The target was a winged helix-turn-helix domain-containing protein from Bacteroidales.

Target sequence: MNIQSIGESAGIVWKVLHGDNRKWEYQELKQVTGLRDRELNSAIGWLAREGKIQFDESLNKDKQSLYIELSLYIG

Starting nanobody, numbered sequentially along the chain: QVQLAETGGGLVQPGGARTLSCAASESISRFPVMGWYRQAPGKPRELVAEIFLSRATTYGDSLKGRFTISRDNAANTVNLQMNNLAPEDTALYYCNAKRYRIGGDRNYWGQGTQVTVSS

Predicted starting complex, target first:
């Protein structure tokens, strides 16, 4: 795993989110992308650093679930 | 290798209805987009309908609500209900599934099922 492959994984995750724009639960996103946890978490971190995604922690109140969606940034 | 199998084709009278079904060799929950395309002789393949995992849908312009695509996760099928069929709907109908992967995007196609509307 290197910088190039992390960037490619981020591109895959972004395509999924952009194509079907809603909140995605982590395991659903993993199933659809075929990425292993290391690759998927690296891709999520990459997109988060770029400001392209946001997390919804209000759904995590009773469970340790992670939801990811495209950023609502107005800029 | 992903395999898609279409069923439900055949000869139909004008004004009739048909339901096409596409069975996949793996869970359809693994494809962000699945859809139906068609190709009449001498014409390019055209979009009929697409459905996303959210069940959001897109239809080809010429189909004006006569066709309905649906996703049945329990049966592992994507279905196309076609109503009020006309001779211009005569075509080979293909199931399509899309997947995004390192090294490039993937499109999987079935062999197609023929729908023939008698004139």
């Amino acid at each position: 795993m290197n910088i190039q492959s992390i960037g490619e994984s981020a591109g895959i995750v972004w395509k999924v989110l952009h194509g079907d724009n809603r909140k995605w639960e982590y395991q659903e996103l993993k199933q659809v992308t075929g990425l292993r946890d290391r690759e998927l978490n690296s891709a999520i971190g990459w997109l988060a650093r770029e400001g392209k995604i946001q997390f919804d922690e209000s759904l995590n109140k009773d469970k340790q679930s992670l939801y990811i969606e495209l950023s609502l940034y107005i800029g | 290798q992903v395999q898609l199998a279409e069923t439900g084709g055949g000869l139909v009278q004008p004004g009739g209805a048909r339901t096409l079904s596409c069975a996949a060799s793996e869970s359809i929950s693994r494809f962000p987009v699945m859809g139906w395309y068609r190709q009449a002789p001498g014409k390019p393949r055209e979009l009929v309908a697409e459905i996303f995992l959210s069940r959001a849908t897109t239809y080809g312009d010429s189909l004006k609500g006569r066709f309905t695509i649906s996703r049945d996760n329990a049966a592992n099928t994507v279905n196309l209900q076609m109503n009020n069929l006309a001779p211009e709907d005569t075509a080979l109908y293909y199931c399509n599934a899309k997947r995004y992967r390192i090294g490039g995007d993937r499109n999987y196609w079935g062999q197609g099922t023929q729908v023939t509307v008698s004139s």

Every structure and binding outcome described here was computed, and none was measured.

## Step 1: positions 32, 57 and 102

The first variant was p.Pro32Leu/p.Thr57Glu/p.Ile102Pro. In the binder, Pro32 (CDR1) had rested on target Val32, Thr57 (CDR2) had no stable contact, and Ile102 (CDR3) lay against target Glu8 and Ile12. The predicted interface was less stable, so the starting design remained the incumbent. No reliable pose emerged, and no single substitution could be blamed.

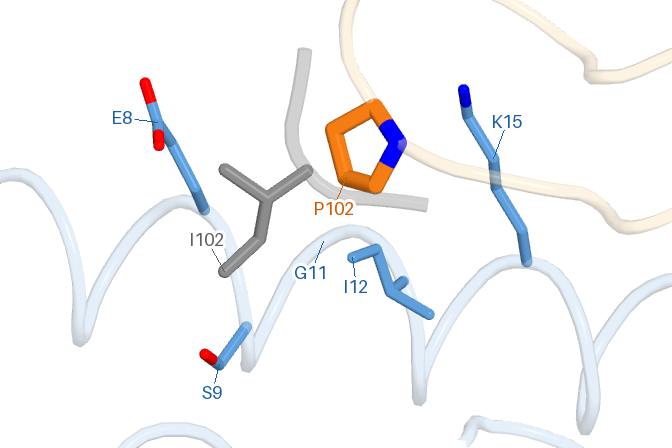
The p.Ile102Pro substitution, overlaid on the earlier pose near target Glu8, Ile12 and Lys15, with the old side chain gray, the new one orange and target residues blue. The close-ups each come from a single predicted structure, whose polar contacts are dashed; some don't hold up in repeat predictions, and the text doesn't count them.

## Step 2: position 33

The substitution p.Val33Ile enlarged a CDR1 residue that had no persistent contact with the target. Binding was predicted to go down, and the change was dropped. The variant could not be placed with confidence. Contacts did not explain this, although the added methyl group may have disturbed the loop's own packing.

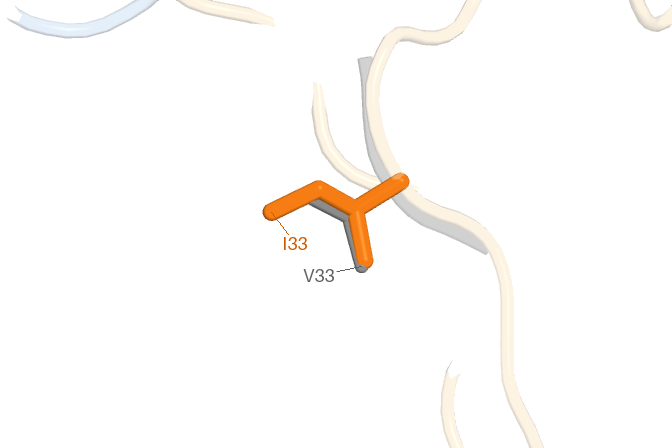
The p.Val33Ile substitution, with no target residue close enough to draw.

## Step 3: position 101

In CDR3, p.Arg101His replaced an arginine that hydrogen-bonded to the backbone of target Val32 and Thr33. Introducing it decreased the predicted affinity, and the incumbent stood. The pose became uncertain, perhaps because the shorter histidine could not reach those backbone groups and nothing compensated.

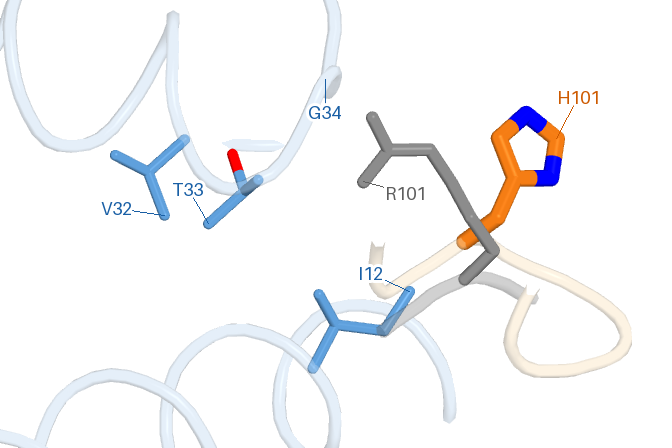
The p.Arg101His substitution beside target Ile12, Val32, Thr33 and Gly34.

## Step 4: positions 32 and 101

The pair p.Pro32Leu/p.Arg101Leu altered the proline on target Val32 and the arginine bonded to the neighboring target backbone. In short, the prediction was worse binding, and neither was kept. There was no dependable pose. Leucine's side chain cannot form hydrogen bonds, which may have mattered, but the two effects were not separated.

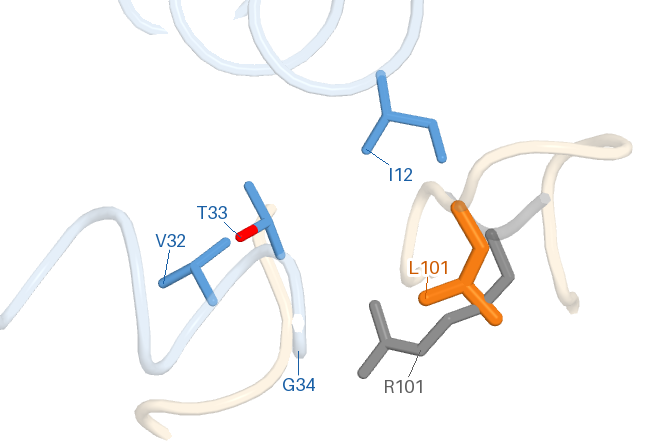
The p.Arg101Leu substitution, overlaid on the earlier pose near target Ile12, Val32 and Thr33.

## Step 5: positions 30, 101 and 102

Next came p.Arg30Leu/p.Arg101Leu/p.Ile102Pro. Arg30 in CDR1 had leaned on target Gln31, Arg101 had bonded to the backbone of target Val32 and Thr33, and Ile102 had touched target Glu8 and Ile12. This variant was predicted to bind far better and became the incumbent.

Leu30 kept the contact with Gln31, Leu101 only grazed target Ile12 and Thr33, and Pro102 settled against target Ile12 and Leu35. Binder Arg99 now hydrogen-bonded to the backbone of target Gln31 and Val32, as did the backbone of binder Gly103 to target Glu8. CDR3 seemed to have reseated, with Arg99 assuming a role like that of Arg101 and proline perhaps stiffening the loop on a nonpolar patch. Both CDR3 substitutions had appeared in losing variants, so the credit belonged to the combination.

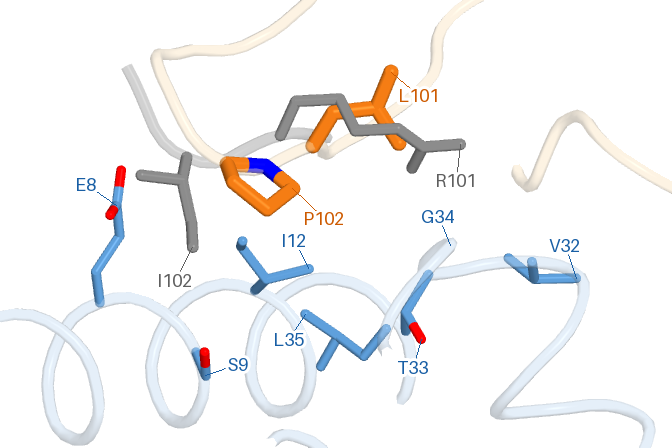
The p.Arg101Leu/p.Ile102Pro substitutions among target Glu8, Ile12, Val32, Thr33 and Leu35.

## Step 6: positions 52 and 55

In CDR2, p.Phe52Asn/p.Arg55His changed a phenylalanine lying on target Gly19 and Asp20 and an arginine without lasting contact. Taken together, they appeared to favor binding in the model and were carried forward.

Asn52 stayed against Asp20 and hydrogen-bonded to the backbone of Gly19, while His55 remained uninvolved. Binder Ser54 gained a hydrogen bond to target Arg22, but binder Leu53 lost its backbone bond to target Asp20 and binder Tyr100 lost contact with target Val16. A polar amide plausibly suited the accessible backbone at the end of this helix, although it was not tested alone.

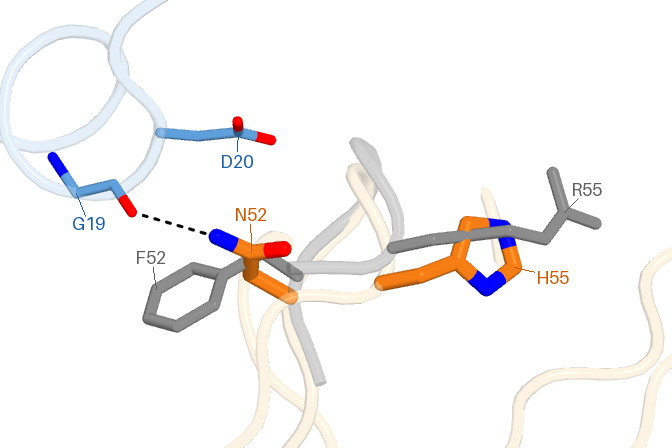
The p.Phe52Asn/p.Arg55His substitutions with target Gly19 and Asp20.

## Step 7: position 32

This step applied p.Pro32Leu alone to the proline that touched target Val32. The modelled interface was more stable, and the variant became the incumbent.

Leu32 reached target Val16, Gly19 and Trp24. Binder Leu53 picked up target Val32, and binder Tyr100 regained target Val16. The longer aliphatic side chain probably filled a hydrophobic hollow that proline could not reach. Its losses in steps 1 and 4 had come with other substitutions and on a different background.

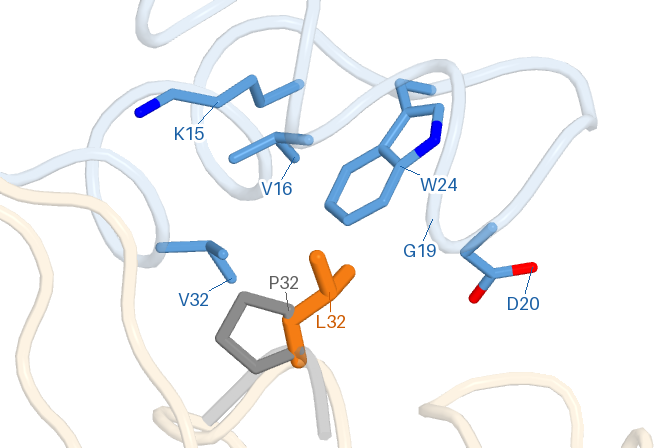
The p.Pro32Leu substitution among target Val16, Gly19, Trp24 and Val32.

## Step 8: positions 32, 52 and 100

The variant p.Leu32Tyr/p.Asn52Leu/p.Tyr100Leu touched all three CDRs. Leu32 had contacted target Val16, Gly19 and Trp24, Asn52 had engaged target Gly19 and Asp20, and Tyr100 had covered target Lys15 and Val16. Binding was expected to fall sharply, and the set was rejected. No credible pose was found. Crowding at position 32, the missing hydrogen bond at 52 or the lost ring at 100 could each have contributed.

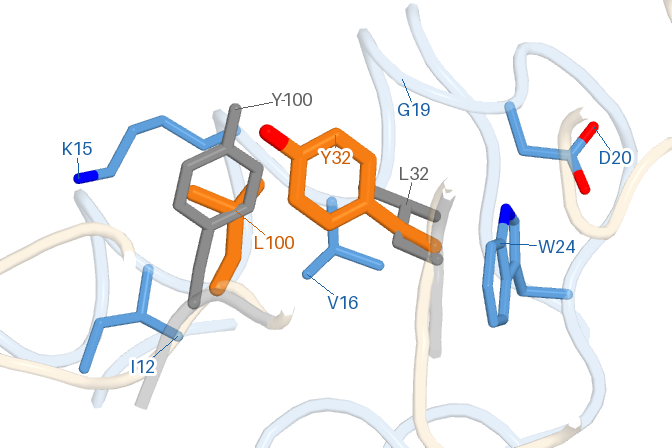
The p.Leu32Tyr/p.Tyr100Leu substitutions, overlaid on the earlier pose near target Lys15, Val16, Gly19 and Trp24.

## Step 9: position 56

The substitution p.Ala56Ser added a hydroxyl to a CDR2 residue with no regular target contact. It left the predicted affinity about the same and was not adopted. Ser56 also found no partner, presumably because it lay outside the interface.

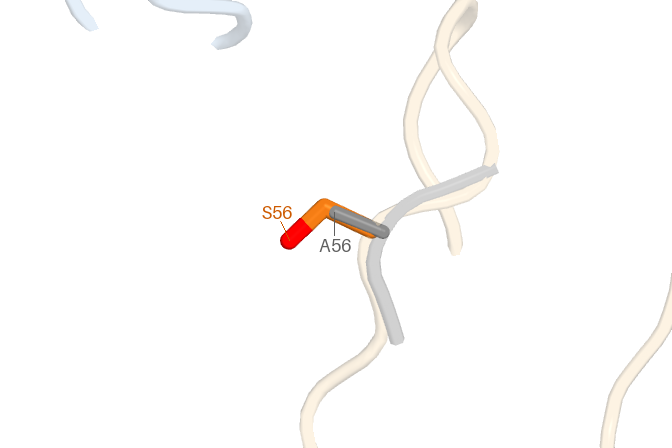
The p.Ala56Ser substitution, with no target residue within drawing distance.

## Step 10: positions 30, 99 and 103

Before p.Leu30Ile/p.Arg99Leu/p.Gly103Gln, Leu30 had rested on target Gln31, Arg99 had bonded to the backbone of target Gln31 and Val32, and the Gly103 backbone had bonded to target Glu8. The computed verdict was much worse binding, and the incumbent was retained. The pose was unresolved. Leucine could not reproduce the arginine's hydrogen bonds, and glutamine may have strained a turn suited to glycine, but neither effect was isolated.

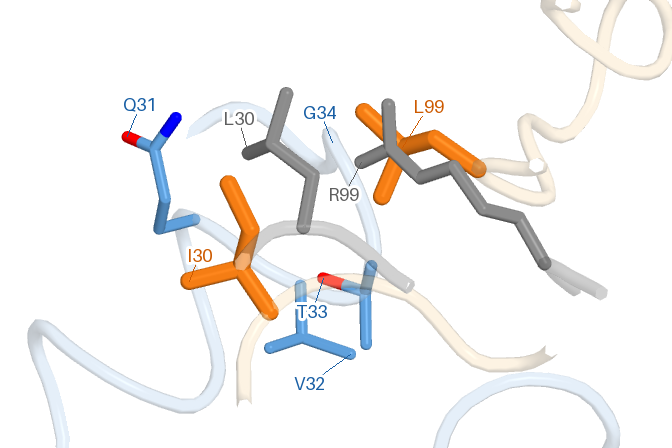
The p.Leu30Ile/p.Arg99Leu substitutions near target Gln31, Val32 and Thr33.

## Step 11: positions 32 and 99

The pair p.Leu32Phe/p.Arg99Gly replaced the leucine against target Val16, Gly19 and Trp24 and the arginine bonded to the backbone of target Gln31 and Val32. With both made, the binder was predicted to bind far worse, and they were discarded. No trustworthy pose remained. The result shared an aromatic residue at 32 with step 8 and the removal of Arg99 with step 10, so either could have been responsible.

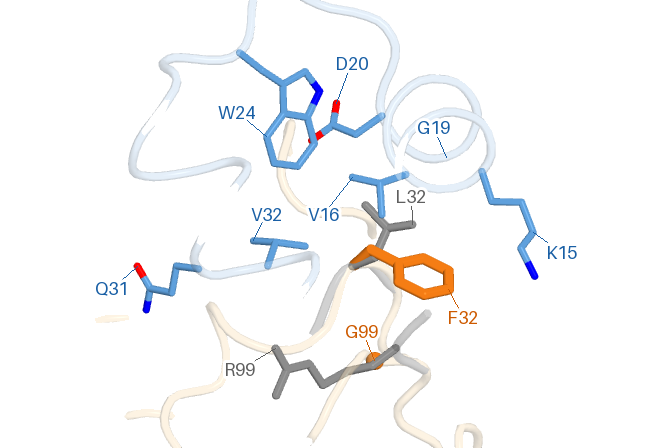
The p.Leu32Phe/p.Arg99Gly substitutions, overlaid on the earlier pose near target Val16, Trp24, Gln31 and Val32.

## Step 12: position 52

The substitution p.Asn52Arg lengthened the residue that bonded to the backbone of target Gly19 and touched target Asp20. On its own it appeared roughly neutral for predicted binding, and Asn52 stayed. Arg52 preserved both interactions, while binder Ser29 hydrogen-bonded to target Gln31 and binder Leu53 recovered its backbone bond to target Asp20. These additions brought no clear gain. The bond to Gly19 seemed to matter more than side-chain length or charge.

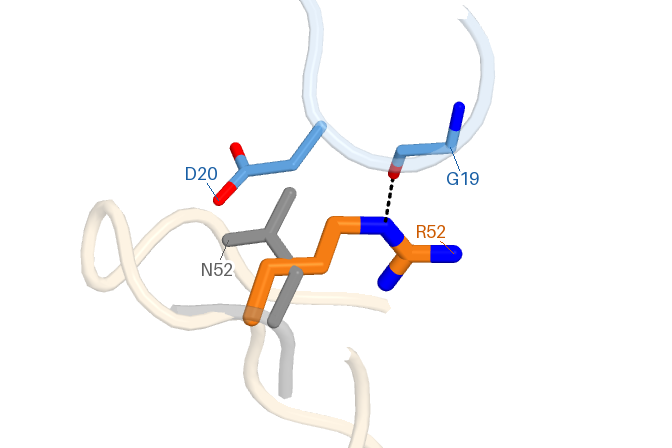
The p.Asn52Arg substitution beside target Gly19 and Asp20.

## Step 13: positions 52, 101 and 102

In p.Asn52His/p.Leu101Tyr/p.Pro102Thr, the outgoing Asn52 had engaged target Gly19 and Asp20, Leu101 had brushed target Ile12 and Val32 through Gly34, and Pro102 had sat on target Ile12 and Leu35. The predicted interface was far less stable, and the incumbent was unchanged. The variant had no convincing pose. Losing the proline's rigidity or adding bulk beside it might have unsettled CDR3, though His52 could not be excluded.

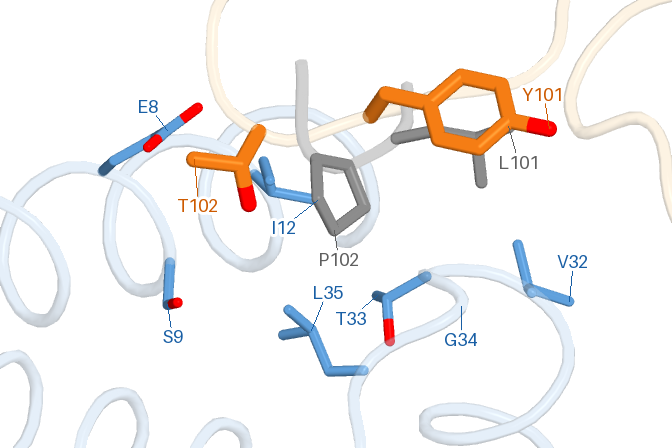
The p.Leu101Tyr/p.Pro102Thr substitutions, overlaid on the earlier pose near target Ile12, Thr33, Gly34 and Leu35.

## Step 14: positions 52 and 100

The pair p.Asn52Asp/p.Tyr100Lys placed charges where Asn52 had met target Gly19 and Asp20 and where Tyr100 had covered target Lys15 and Val16. Binding was predicted to drop steeply, and neither was retained. The pose was again indeterminate. Each new charge would have faced a like charge on the target, Asp20 or Lys15, making repulsion a plausible cause.

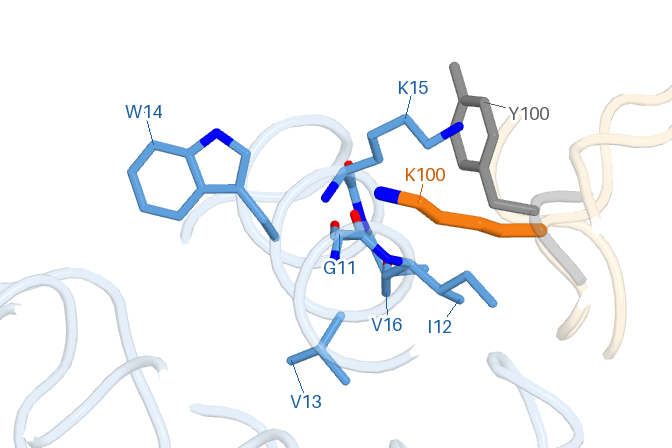
The p.Tyr100Lys substitution, overlaid on the earlier pose near target Ile12, Lys15 and Val16.

## Step 15: position 52

The substitution p.Asn52Tyr put a ring in place of the amide that bonded to target Gly19 and touched target Asp20. Introducing it decreased the computed affinity, so it was set aside. Tyr52 lay on both residues without the hydrogen bond, much as Phe52 had. Binder Leu32 lost target Gly19, and binder Leu53 lost target Val32. Since the long but flexible arginine had been tolerated, the rigid ring probably both forfeited the bond and disturbed nearby packing.

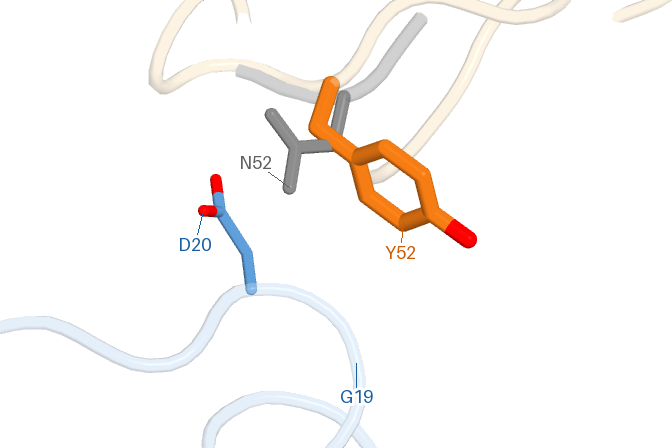
The p.Asn52Tyr substitution beside target Gly19 and Asp20.

## Step 16: positions 30, 101 and 103

The set p.Leu30Asn/p.Leu101Ser/p.Gly103Asp introduced polar side chains. Leu30 had contacted target Gln31, Leu101 had skimmed target Ile12 and Val32 through Gly34, and the Gly103 backbone had bonded to target Glu8. In brief, much worse binding was predicted, and the incumbent held. No firm pose was obtained. Asp103 may have repelled Glu8, and nonpolar contact may have been lost, but the causes were not separable.

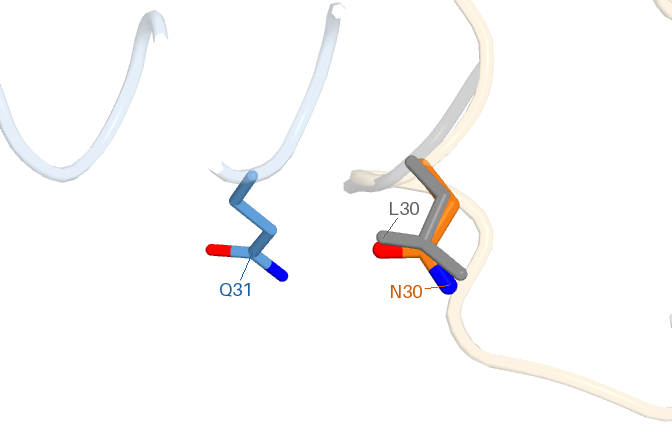
The p.Leu30Asn substitution, overlaid on the earlier pose beside target Gln31.

## Final design and target preferences

The best design was that of step 7, carrying p.Arg30Leu/p.Pro32Leu/p.Phe52Asn/p.Arg55His/p.Arg101Leu/p.Ile102Pro. It had a confidently modelled interface and was predicted to bind far better than the starting nanobody.

Final sequence: QVQLAETGGGLVQPGGARTLSCAASESISLFLVMGWYRQAPGKPRELVAEINLSHATTYGDSLKGRFTISRDNAANTVNLQMNNLAPEDTALYYCNAKRYLPGGDRNYWGQGTQVTVSS

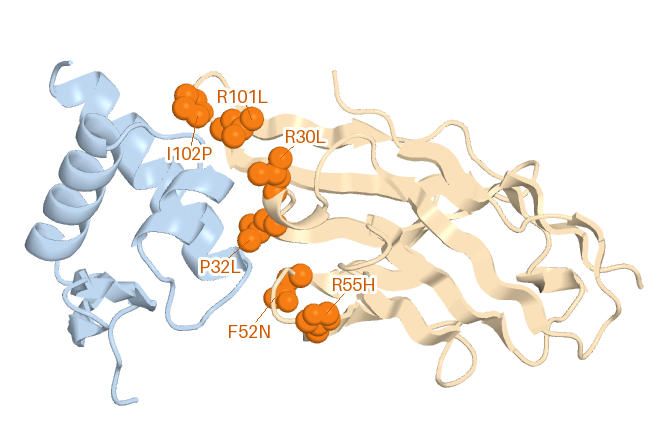
The final complex, with the target pale blue, the binder pale orange and side chains that differ from the start as orange spheres.

The predictions favored nonpolar packing bordered by hydrogen bonds. Leucine at binder position 32, against target Val16, Gly19 and Trp24, was the only gain traced to a single substitution. Around it, binder Leu53 covered target Trp24 and Val32, Tyr100 covered target Lys15 and Val16, Pro102 met target Ile12 and Leu35, and Leu30 met target Gln31.

At binder position 52, the models preferred asparagine or arginine bonded to the backbone of target Gly19. The other polar anchors were binder Arg99 on the backbone of target Gln31 and Val32, the Gly103 backbone on target Glu8, Ser54 on target Asp20, and a salt bridge from Asp105 to target Lys15. Ser54 and Asp105 were never varied.

The predictions argued directly against tyrosine at binder position 52 and, on the starting background, isoleucine at 33 and histidine at 101. With less certainty, because the changes came in groups, they also disfavored aromatic residues at 32, replacement of Arg99, Tyr100, Pro102 or Gly103, and like charges facing target Glu8, Lys15 or Asp20.